Designing an antibody against a BrnT family toxin

The target is a BrnT family toxin from a Poribacteria bacterium: MSVQWRFSWDPRKNQINIVKHHVSFSKAAKIFDGPRLEKEDTRRDYGEKRMLALGRSEGRILRVVYTRRSSSIRIISARKANTHERAEYIRRIQSF

The starting binder is an antibody Fv: VH: QVQLQQSGPELVRPGVSVKISCKGSGYTFTDFLMHWVKQSHAKSLEWIGVFNPKRGKTNYNQKFKGRATMTVDKSSSTAYMELARLTSEDSAIYYCARARLLSKYNYAMDYWGQGTSVTVSS VL: DIVLTQSPASLAVSLGQRATISCRASESGWRITHAIPNWFQQKPGQPPKLLISAASNRESGVPARFIGSGSGTDFSLNIHPVEEDDTAMYFCQQLFPNEATFGGGTKLEIK

Predicted starting complex, target first:
């Protein structure tokens, strides 16, 4: 399935994310080019449906928080996957 | 012409092990993953594990990890599955099935062995 | 953990009518975005036979009356028109590089 996604984000949050997590939202967006693990983010009531995704971007496995609009994706935060998240991604997705 | 021929039925007592063979013919054995599947009396299918003959890698269903051991003899194109410490709950039909690659991340079990009946009785 | 829920567990369909079997994927925790099921037919005393791969691709020799469809987490197998020879168990499956899960099965009978 080949889908062209449009991406958006708050530029201020992108800059904070770069300083805090060393990951830009433009690099986070690349996880949507391939297979992902996803689930709904139920840690809080955000007033909107937020998603958690684990995906690969430029050799790293990233954890990305996003919300979905019609045909676009709004990136909210991103970081490197922790040890458990990376292991789960490799177990479920990576070629055997 | 692809064929997976399994070893014959086993009648065993609780506590012993059984080793089932699955000989592949009509294809390049190392080009396909080999899976093992249990089918219980209730007709449900339960995945045991997968072996990659080319790379020698395995992965097991957690339920069977530590009891099931999968091996391969490349020279005879034969896969083996040994199940240890059998109980009556292990009485079932056991299948080998090869997996054909459909895309980078999707497979299909396109050929199955005829099945090996294992009966565990006291 | 992935659960494939098939419904109905059994159905009886008149010759020539339509049988519809549903397969729904659910999972607590992480869900794979590229999960696409396969469909199998199993007649008594036989191993499962692959009918449909990748949700909708009929395998060689499978009649056109077997149609797989669906997307996301909801998939179906339709058999129309149903023939006597279709009496069997039917299973859906998701098969990833290093793990597999089967649905609980659906028994189809021709009344």
């Amino acid at each position: 399935m080949s889908v062209q996604w449009r991406f958006s984000w708050d530029p201020r949050k992108n800059q904070i994310n770069i300083v805090k997590h060393h990951v830009s939202f433009s690099k986070a967006a690349k996880i949507f080019d391939g297979p992902r693990l996803e689930k709904e983010d139920t840690r809080r009531d955000y007033g909107e449906k937020r998603m958690l995704a684990l995906g690969r971007s430029e050799g790293r496995i990233l954890r990305v928080v996003y919300t979905r609009r019609s045909s676009s994706i709004r990136i909210i935060s991103a970081r490197k996957a922790n040890t458990h998240e990376r292991a789960e991604y490799i177990r479920r997705i990576q070629s055997f | 012409q692809v064929q997976l021929q399994q070893s014959g039925p086993e009648l065993v007592r609780p506590g012993v092990s059984v080793k089932i063979s699955c000989k592949g013919s009509g294809y390049t054995f190392t080009d396909f993953l080999m899976h093992w599947v249990k089918q219980s009396h209730a007709k449900s299918l339960e995945w045991i594990g997968v072996f990659n003959p080319k790379r020698g890698k395995t992965n097991y269903n957690q339920k069977f990890k530590g009891r099931a051991t999968m091996t391969v003899d490349k020279s005879s194109s034969t896969a083996y599955m040994e199940l240890a410490r059998l109980t009556s709950e292990d009485s079932a039909i056991y299948y080998c099935a090869r997996a054909r690659l459909l895309s980078k991340y999707n497979y299909a079990m396109d050929y199955w062995g005829q099945g090996t009946s294992v009966t565990v009785s006291s | 953990d992935i659960v494939l829920t098939q419904s109905p567990a059994s159905l009886a369909v008149s010759l020539g009518q339509r049988a519809t079997i549903s397969c729904r994927a659910s999972e607590s925790g992480w869900r794979i975005t590229h999960a696409i099921p396969n469909w199998f037919q199993q007649k008594p005393g036989q191993p499962p036979k692959l009918l449909i791969s990748a949700a909708s691709n009929r395998e060689s020799g499978v009649p056109a009356r077997f149609i797989g469809s669906g997307s996301g987490t909801d998939f179906s197998l339709n058999i129309h028109p149903v023939e006597e020879d279709d009496t069997a168990m039917y299973f859906c499956q998701q098969l990833f590089p290093n793990e597999a899960t089967f649905g609980g099965g659906t028994k189809l009978e021709i009344k």

The site includes the target's strand from Arg36 to Lys39, the loop just before it, and the strand residues Met51, Leu52 and Leu54. It extends to a helix carrying Arg91, Arg92 and Ile93, and a tail ending in Phe96. At the start, the antibody's CDR-L1 loop lies along the first of these strands, CDR-L3 meets the helix and tail, and the heavy chain gathers around target Phe96. Residues are numbered sequentially along each chain, not by an antibody scheme.

All structures and effects described here are computed predictions about the interface, not measurements. Each mutant is built on and compared with the baseline, the best design so far.

Q: What happens with heavy-chain L101R and light-chain H34W/L95H together?

A: The mutant is predicted to be deleterious. Of the replaced residues, only light-chain His34 has a steady contact, against target Pro35. The mutant cannot be placed reliably on the target, and the blame cannot be assigned to any one mutation.

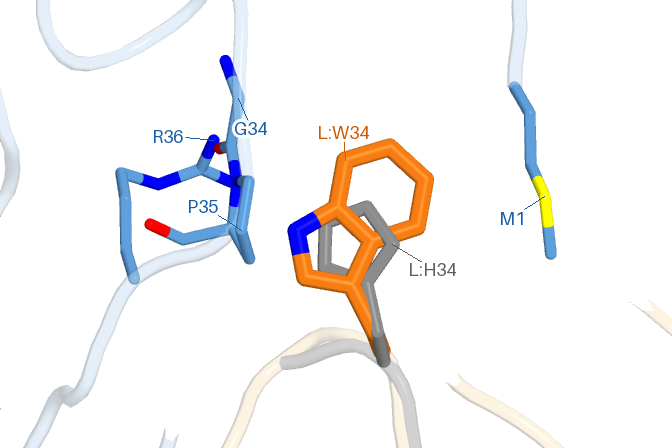
Light-chain H34W, with the old side chain in gray, the new one in orange, and target residues including Gly34, Pro35 and Arg36 in blue. Here and below, any dashes link polar atoms that lie close in one sampled model; a bond that most other predictions lack is treated as absent in the text.

Q: How does light-chain G29Y fare?

A: It is strongly disfavored by the calculation. The glycine only grazes target Glu38 and Lys39, and no dependable complex emerges with tyrosine. The loop may need a small or flexible residue here.

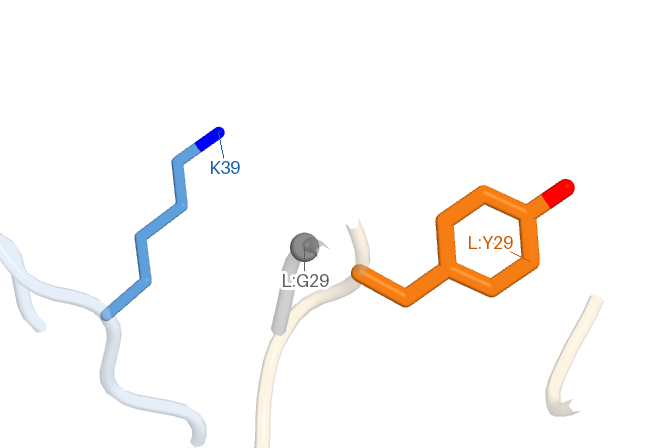
Light-chain G29Y beside target Lys39.

Q: What does light-chain H34W do on its own?

A: The predicted effect is negative. Histidine rests against target Pro35, whereas tryptophan leaves the binding geometry uncertain. This mutation is therefore costly by itself, perhaps because a double ring is too bulky beside the target's loop.

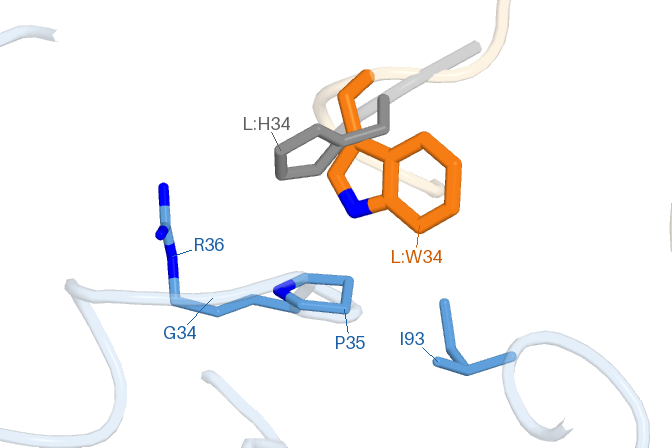
Light-chain H34W with target Gly34, Pro35, Arg36 and Ile93.

Q: What about heavy-chain N59R with light-chain R31S/E99T?

A: This mutant is predicted to be strongly deleterious. In the baseline, heavy-chain Asn59 touches target Phe96, light-chain Arg31 pairs its backbone with that of target Glu38, and light-chain Glu99 forms salt bridges with target Arg91 and Arg92. Removing an acid beside those arginines is a plausible cost, but there is no trustworthy model of the mutant, and the mutations are not separated.

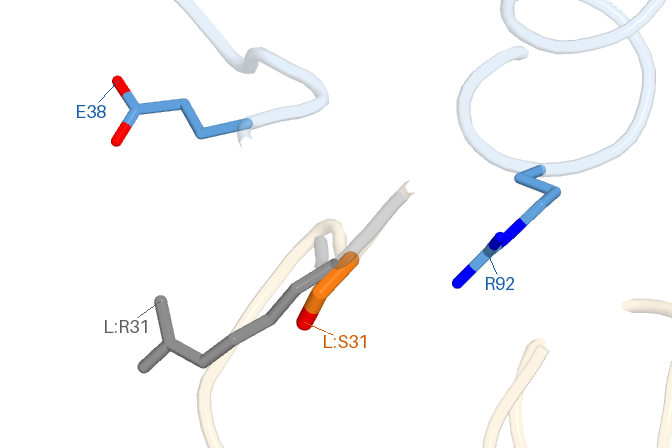
Light-chain R31S near target Glu38 and Arg92.

Q: How does the calculation treat light-chain W30F/T33V/H34F?

A: It strongly disfavors the mutant and settles on no clear arrangement. The original tryptophan spreads over target Leu37 to Lys39 and Leu52 to Leu54, the threonine hydrogen-bonds to the backbone of target Arg36, and the histidine meets target Pro35. Phenylalanine offers less surface than tryptophan and valine lacks threonine's hydroxyl, though any of the mutations could be responsible.

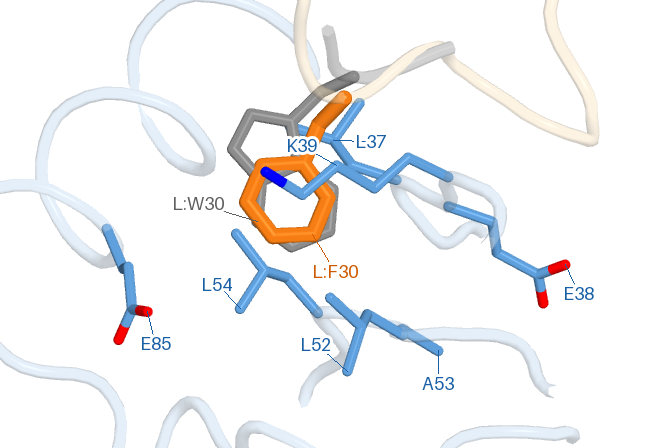
Light-chain W30F among target residues including Leu37, Lys39, Leu52 and Leu54.

Q: What follows from light-chain R31F?

A: It is predicted to be beneficial, and the mutant becomes the baseline. The main-chain hydrogen bond to target Glu38 survives, and the ring now lies against target Glu38, Lys39 and Met51. Methionine and the hydrocarbon stems of charged side chains can make a good seat for an aromatic ring, which probably explains the gain. Elsewhere, light-chain Asp1 replaces light-chain Glu27 in a salt bridge to target Arg92, while light-chain Trp30 loses its contact with target Ala53 and its backbone hydrogen bond to target Arg92.

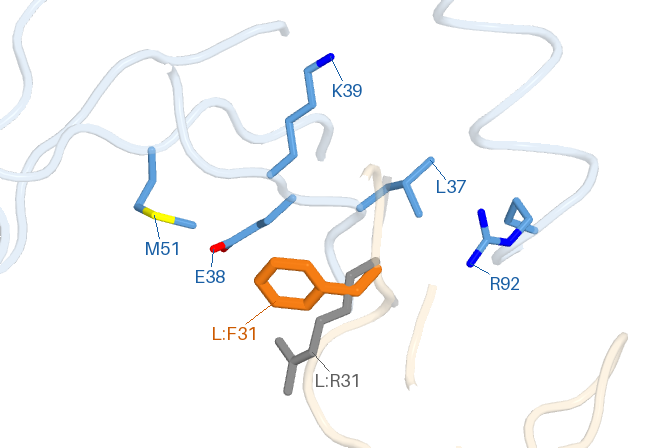
Light-chain R31F with target Leu37, Glu38, Lys39, Met51 and Arg92.

Q: Where does heavy-chain R55K leave the design?

A: The mutation is predicted to be neutral and is not kept. Arginine and lysine both lean on target Phe96, so either long, basic side chain seems to serve.

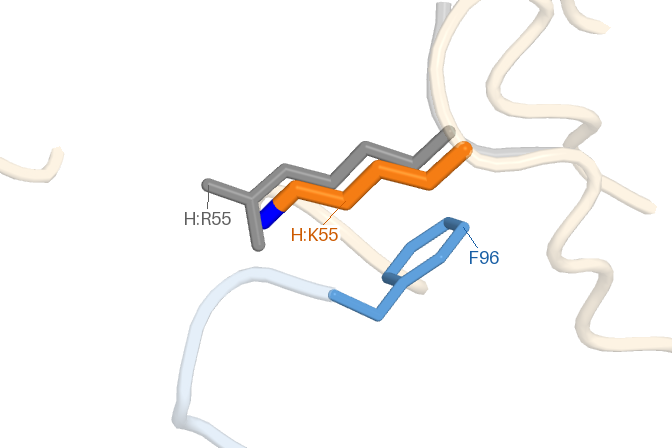
Heavy-chain R55K beside target Phe96.

Q: What is the effect of light-chain H34Y?

A: The predicted effect is negative. In this baseline the histidine hydrogen-bonds to target Arg36. Tyrosine trades that bond for packing against target Gly34 and Pro35, and neighboring light-chain Thr33 loses a hydrogen bond to the target's Arg36 backbone. Heavy-chain Tyr105 also reaches target Gly34, but the added packing apparently does not repay the polar losses.

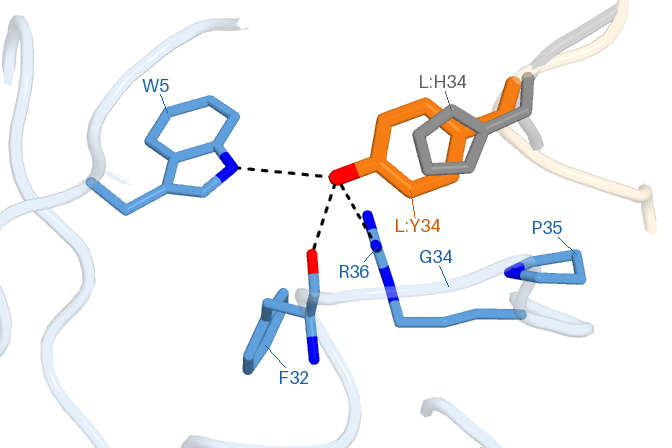
Light-chain H34Y near target residues including Gly34, Pro35 and Arg36.

Q: And light-chain F31V?

A: The calculation strongly disfavors it, and the mutant's position on the target is unresolved. Short, branched valine presumably cannot span the surface of target Glu38, Lys39 and Met51 that the ring covers.

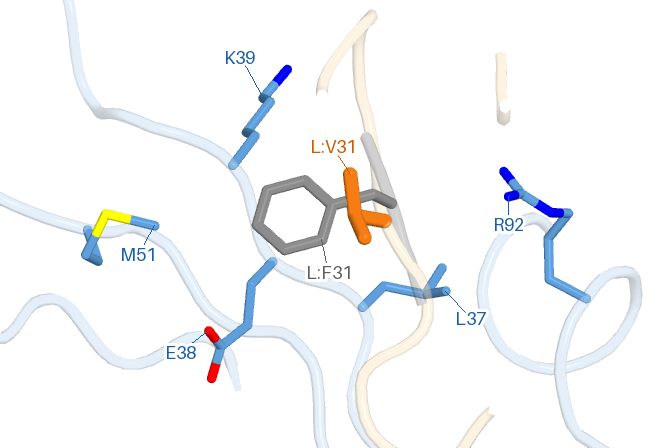
Light-chain F31V with target Leu37, Glu38, Lys39, Met51 and Arg92.

Q: How does heavy-chain T58I compare with the baseline?

A: It is predicted to be deleterious. Both side chains merely brush target Phe96. The mutant even adds hydrogen bonds from heavy-chain Arg55 and light-chain Asn98 to the target backbone at Ser95 and Arg92, respectively, so the contacts do not explain this result.

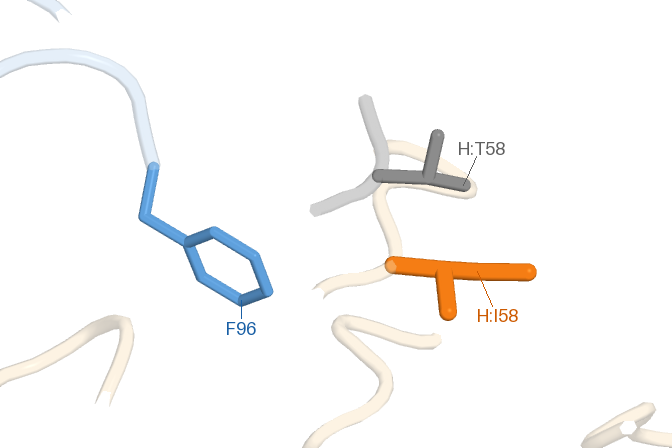
Heavy-chain T58I beside target Phe96.

Q: What comes of light-chain G29M/I32P/H34Y?

A: The combination is disfavored by the calculation. Methionine, like glycine, hardly reaches the target. Proline keeps isoleucine's contact with target Arg92 but exchanges Ile93 for Leu37. Tyrosine gives up the hydrogen bond to target Arg36, instead meeting Pro35 and Ile93 and bonding to the Arg92 backbone. Light-chain Trp30 and Glu99 gain contacts, but light-chain Asp1, Phe31 and Asn98 lose their links to target Arg92, Met51 and Arg91, respectively. No single mutation can be blamed.

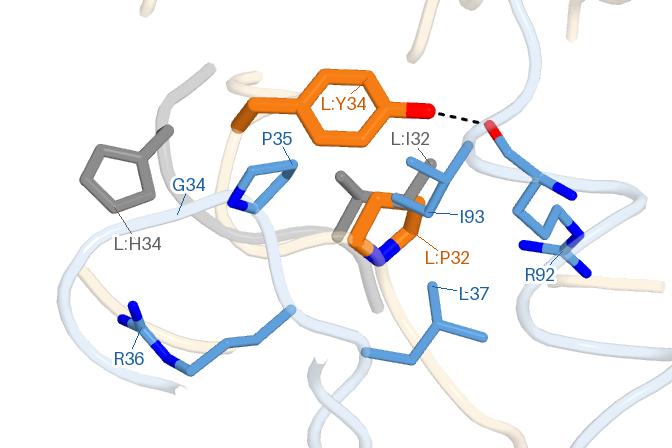
Light-chain I32P/H34Y with target Gly34 to Leu37, Arg92 and Ile93.

Q: What does light-chain W30R do?

A: The predicted effect is large and negative, with no reliable bound structure. Tryptophan covers target Leu37, Glu38, Lys39, Leu52 and Leu54. This leucine-rich patch probably suits a broad ring far better than a flexible, charged side chain.

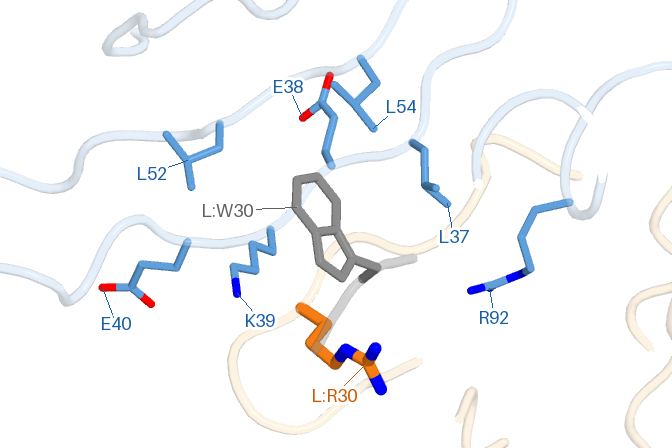
Light-chain W30R, overlaid on the baseline's pose, with target residues including Leu37, Lys39, Leu52 and Leu54.

Q: How is light-chain E99D judged?

A: It is predicted to be deleterious. Aspartate keeps the salt bridge to target Arg92 but loses glutamate's packing against that residue, and light-chain Asn98 no longer hydrogen-bonds to the backbone of target Arg91. Length appears to matter here along with charge.

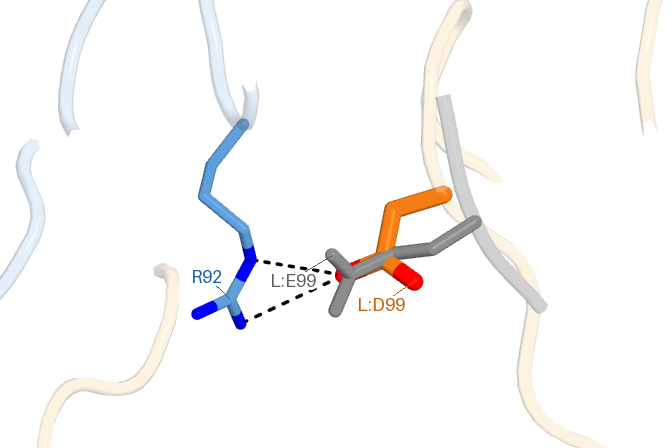
Light-chain E99D beside target Arg92.

Q: What happens with light-chain F31L?

A: The mutant is strongly disfavored by the calculation and yields no convincing complex. Like valine, leucine fails to stand in for the ring on target Glu38, Lys39 and Met51, so hydrophobicity alone seems insufficient. Reach and a flat face, which the original arginine also offers, may be what counts.

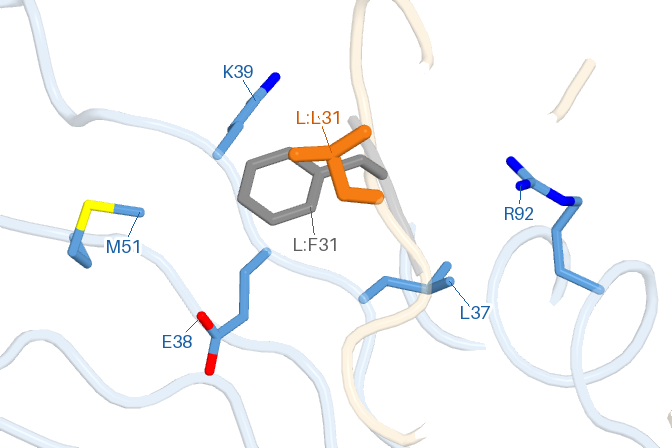
Light-chain F31L with target Leu37, Glu38, Lys39, Met51 and Arg92.

Q: What about heavy-chain V50L/Y105K/Y107P?

A: The predicted effect is positive, and all three mutations enter the baseline. Beforehand, heavy-chain Val50 touches target Phe96, Tyr105 touches target Pro35, and Tyr107 skims target Ser95. None of the replacements holds a steady contact. Instead, heavy-chain Asn59 gains a hydrogen bond to target Arg91, light-chain His34 settles against target Pro35, and light-chain Pro97 meets target Ile93, while heavy-chain Asn52 and light-chain Asn98 stop packing against target Phe96. The benefit looks indirect, perhaps from a shift in how the antibody sits.

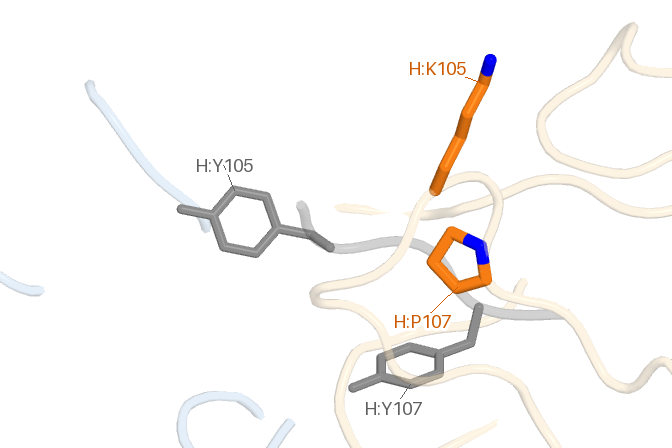
Heavy-chain Y105K/Y107P, with the old binder overlaid on the new pose and no target residue near enough to draw.

Q: What does the reversion heavy-chain L50V do?

A: It is predicted to be strongly deleterious. The leucine has no lasting target contact, yet restoring valine leaves the complex poorly defined, so direct contacts offer no explanation. Because valine is tolerated in earlier baselines, leucine may provide internal support that matters alongside heavy-chain Lys105 and Pro107.

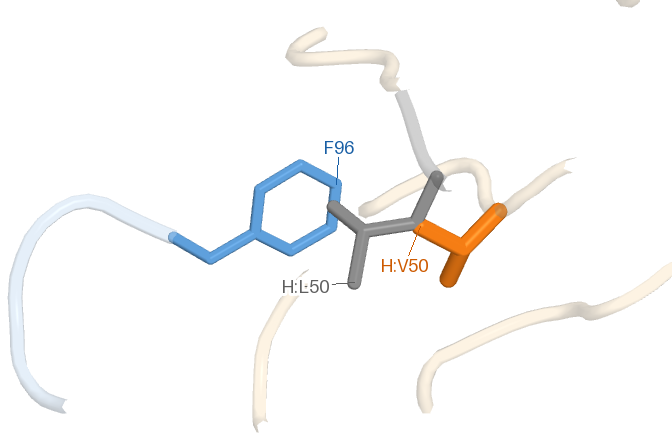
Heavy-chain L50V with target Phe96.

Q: How does light-chain W30L/T33Y/E99D fare?

A: The calculation disfavors it by a wide margin and finds no credible placement. The mutations shrink the residue on the target's leucine patch, enlarge the one bonded to target Arg36, and shorten the acid paired with target Arg92. E99D is disfavored alone in an earlier baseline, but each mutation's share here is unknown.

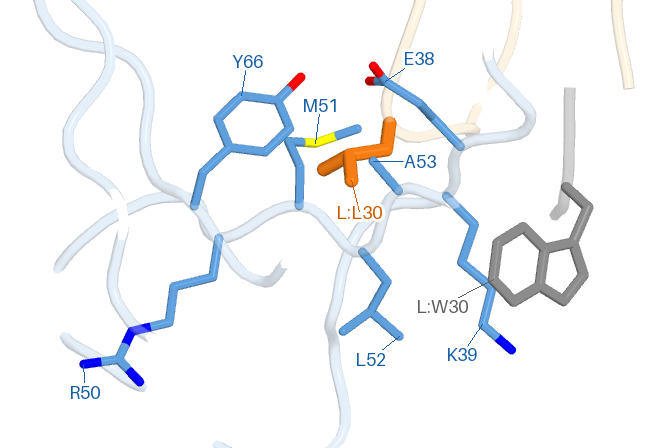
Light-chain W30L, overlaid on the baseline's pose, with target residues including Glu38, Lys39, Met51 and Leu52.

Q: What is the effect of light-chain I32V?

A: It is favored by the calculation and joins the baseline. Valine sits against target Arg92 and Ile93 just as isoleucine does. The smaller side chain may fit more comfortably, but the unchanged contacts do not reveal the reason.

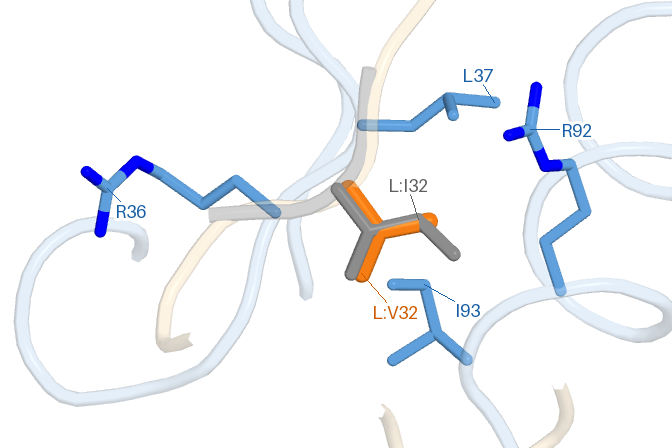
Light-chain I32V with target Arg36, Leu37, Arg92 and Ile93.

The best design overall carries heavy-chain V50L/Y105K/Y107P and light-chain R31F/I32V. The calculation strongly favors it over the start and models its interface with confidence.

Its sequence is: VH: QVQLQQSGPELVRPGVSVKISCKGSGYTFTDFLMHWVKQSHAKSLEWIGLFNPKRGKTNYNQKFKGRATMTVDKSSSTAYMELARLTSEDSAIYYCARARLLSKKNPAMDYWGQGTSVTVSS VL: DIVLTQSPASLAVSLGQRATISCRASESGWFVTHAIPNWFQQKPGQPPKLLISAASNRESGVPARFIGSGSGTDFSLNIHPVEEDDTAMYFCQQLFPNEATFGGGTKLEIK

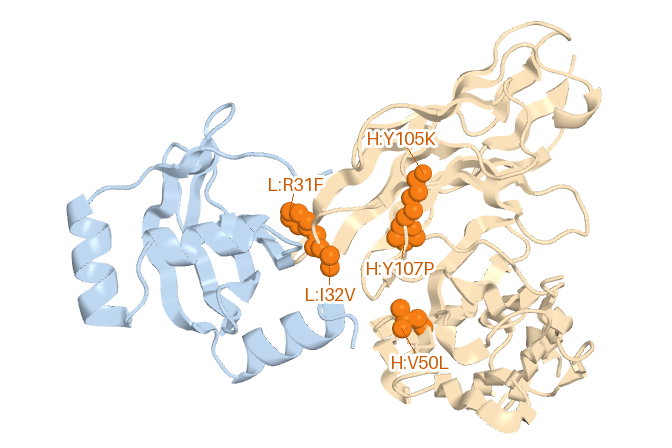
The whole final complex, with the target in pale blue, the binder in pale orange, and side chains that differ from the start as orange spheres.

For this target, the predictions favor an interface carried mainly by CDR-L1, with light-chain positions 31 and 33 pairing backbone to backbone with target Glu38 and Arg36. Along that light-chain loop they prefer tryptophan at 30 over the target's leucines, phenylalanine at 31 against target Glu38 and Met51, and a compact valine at 32 against target Arg92 and Ile93. They also keep a hydrogen-bonding threonine at 33 and histidine at 34 beside target Pro35.

Around the target's helix, the favored design supplies acidic and polar partners: light-chain Asp1 and Glu99 for target Arg92, heavy-chain Asn59 for target Arg91, and light-chain Asn98 for the nearby backbone. A long, basic residue at heavy-chain 55 meets target Phe96, and leucine is preferred at heavy-chain 50 alongside the altered CDR-H3, despite having no steady target contact.

In the light chain, the predictions argue against bulk at 29, replacing the tryptophan at 30, branched aliphatic residues at 31, larger rings at 34, and a shorter acid at 99.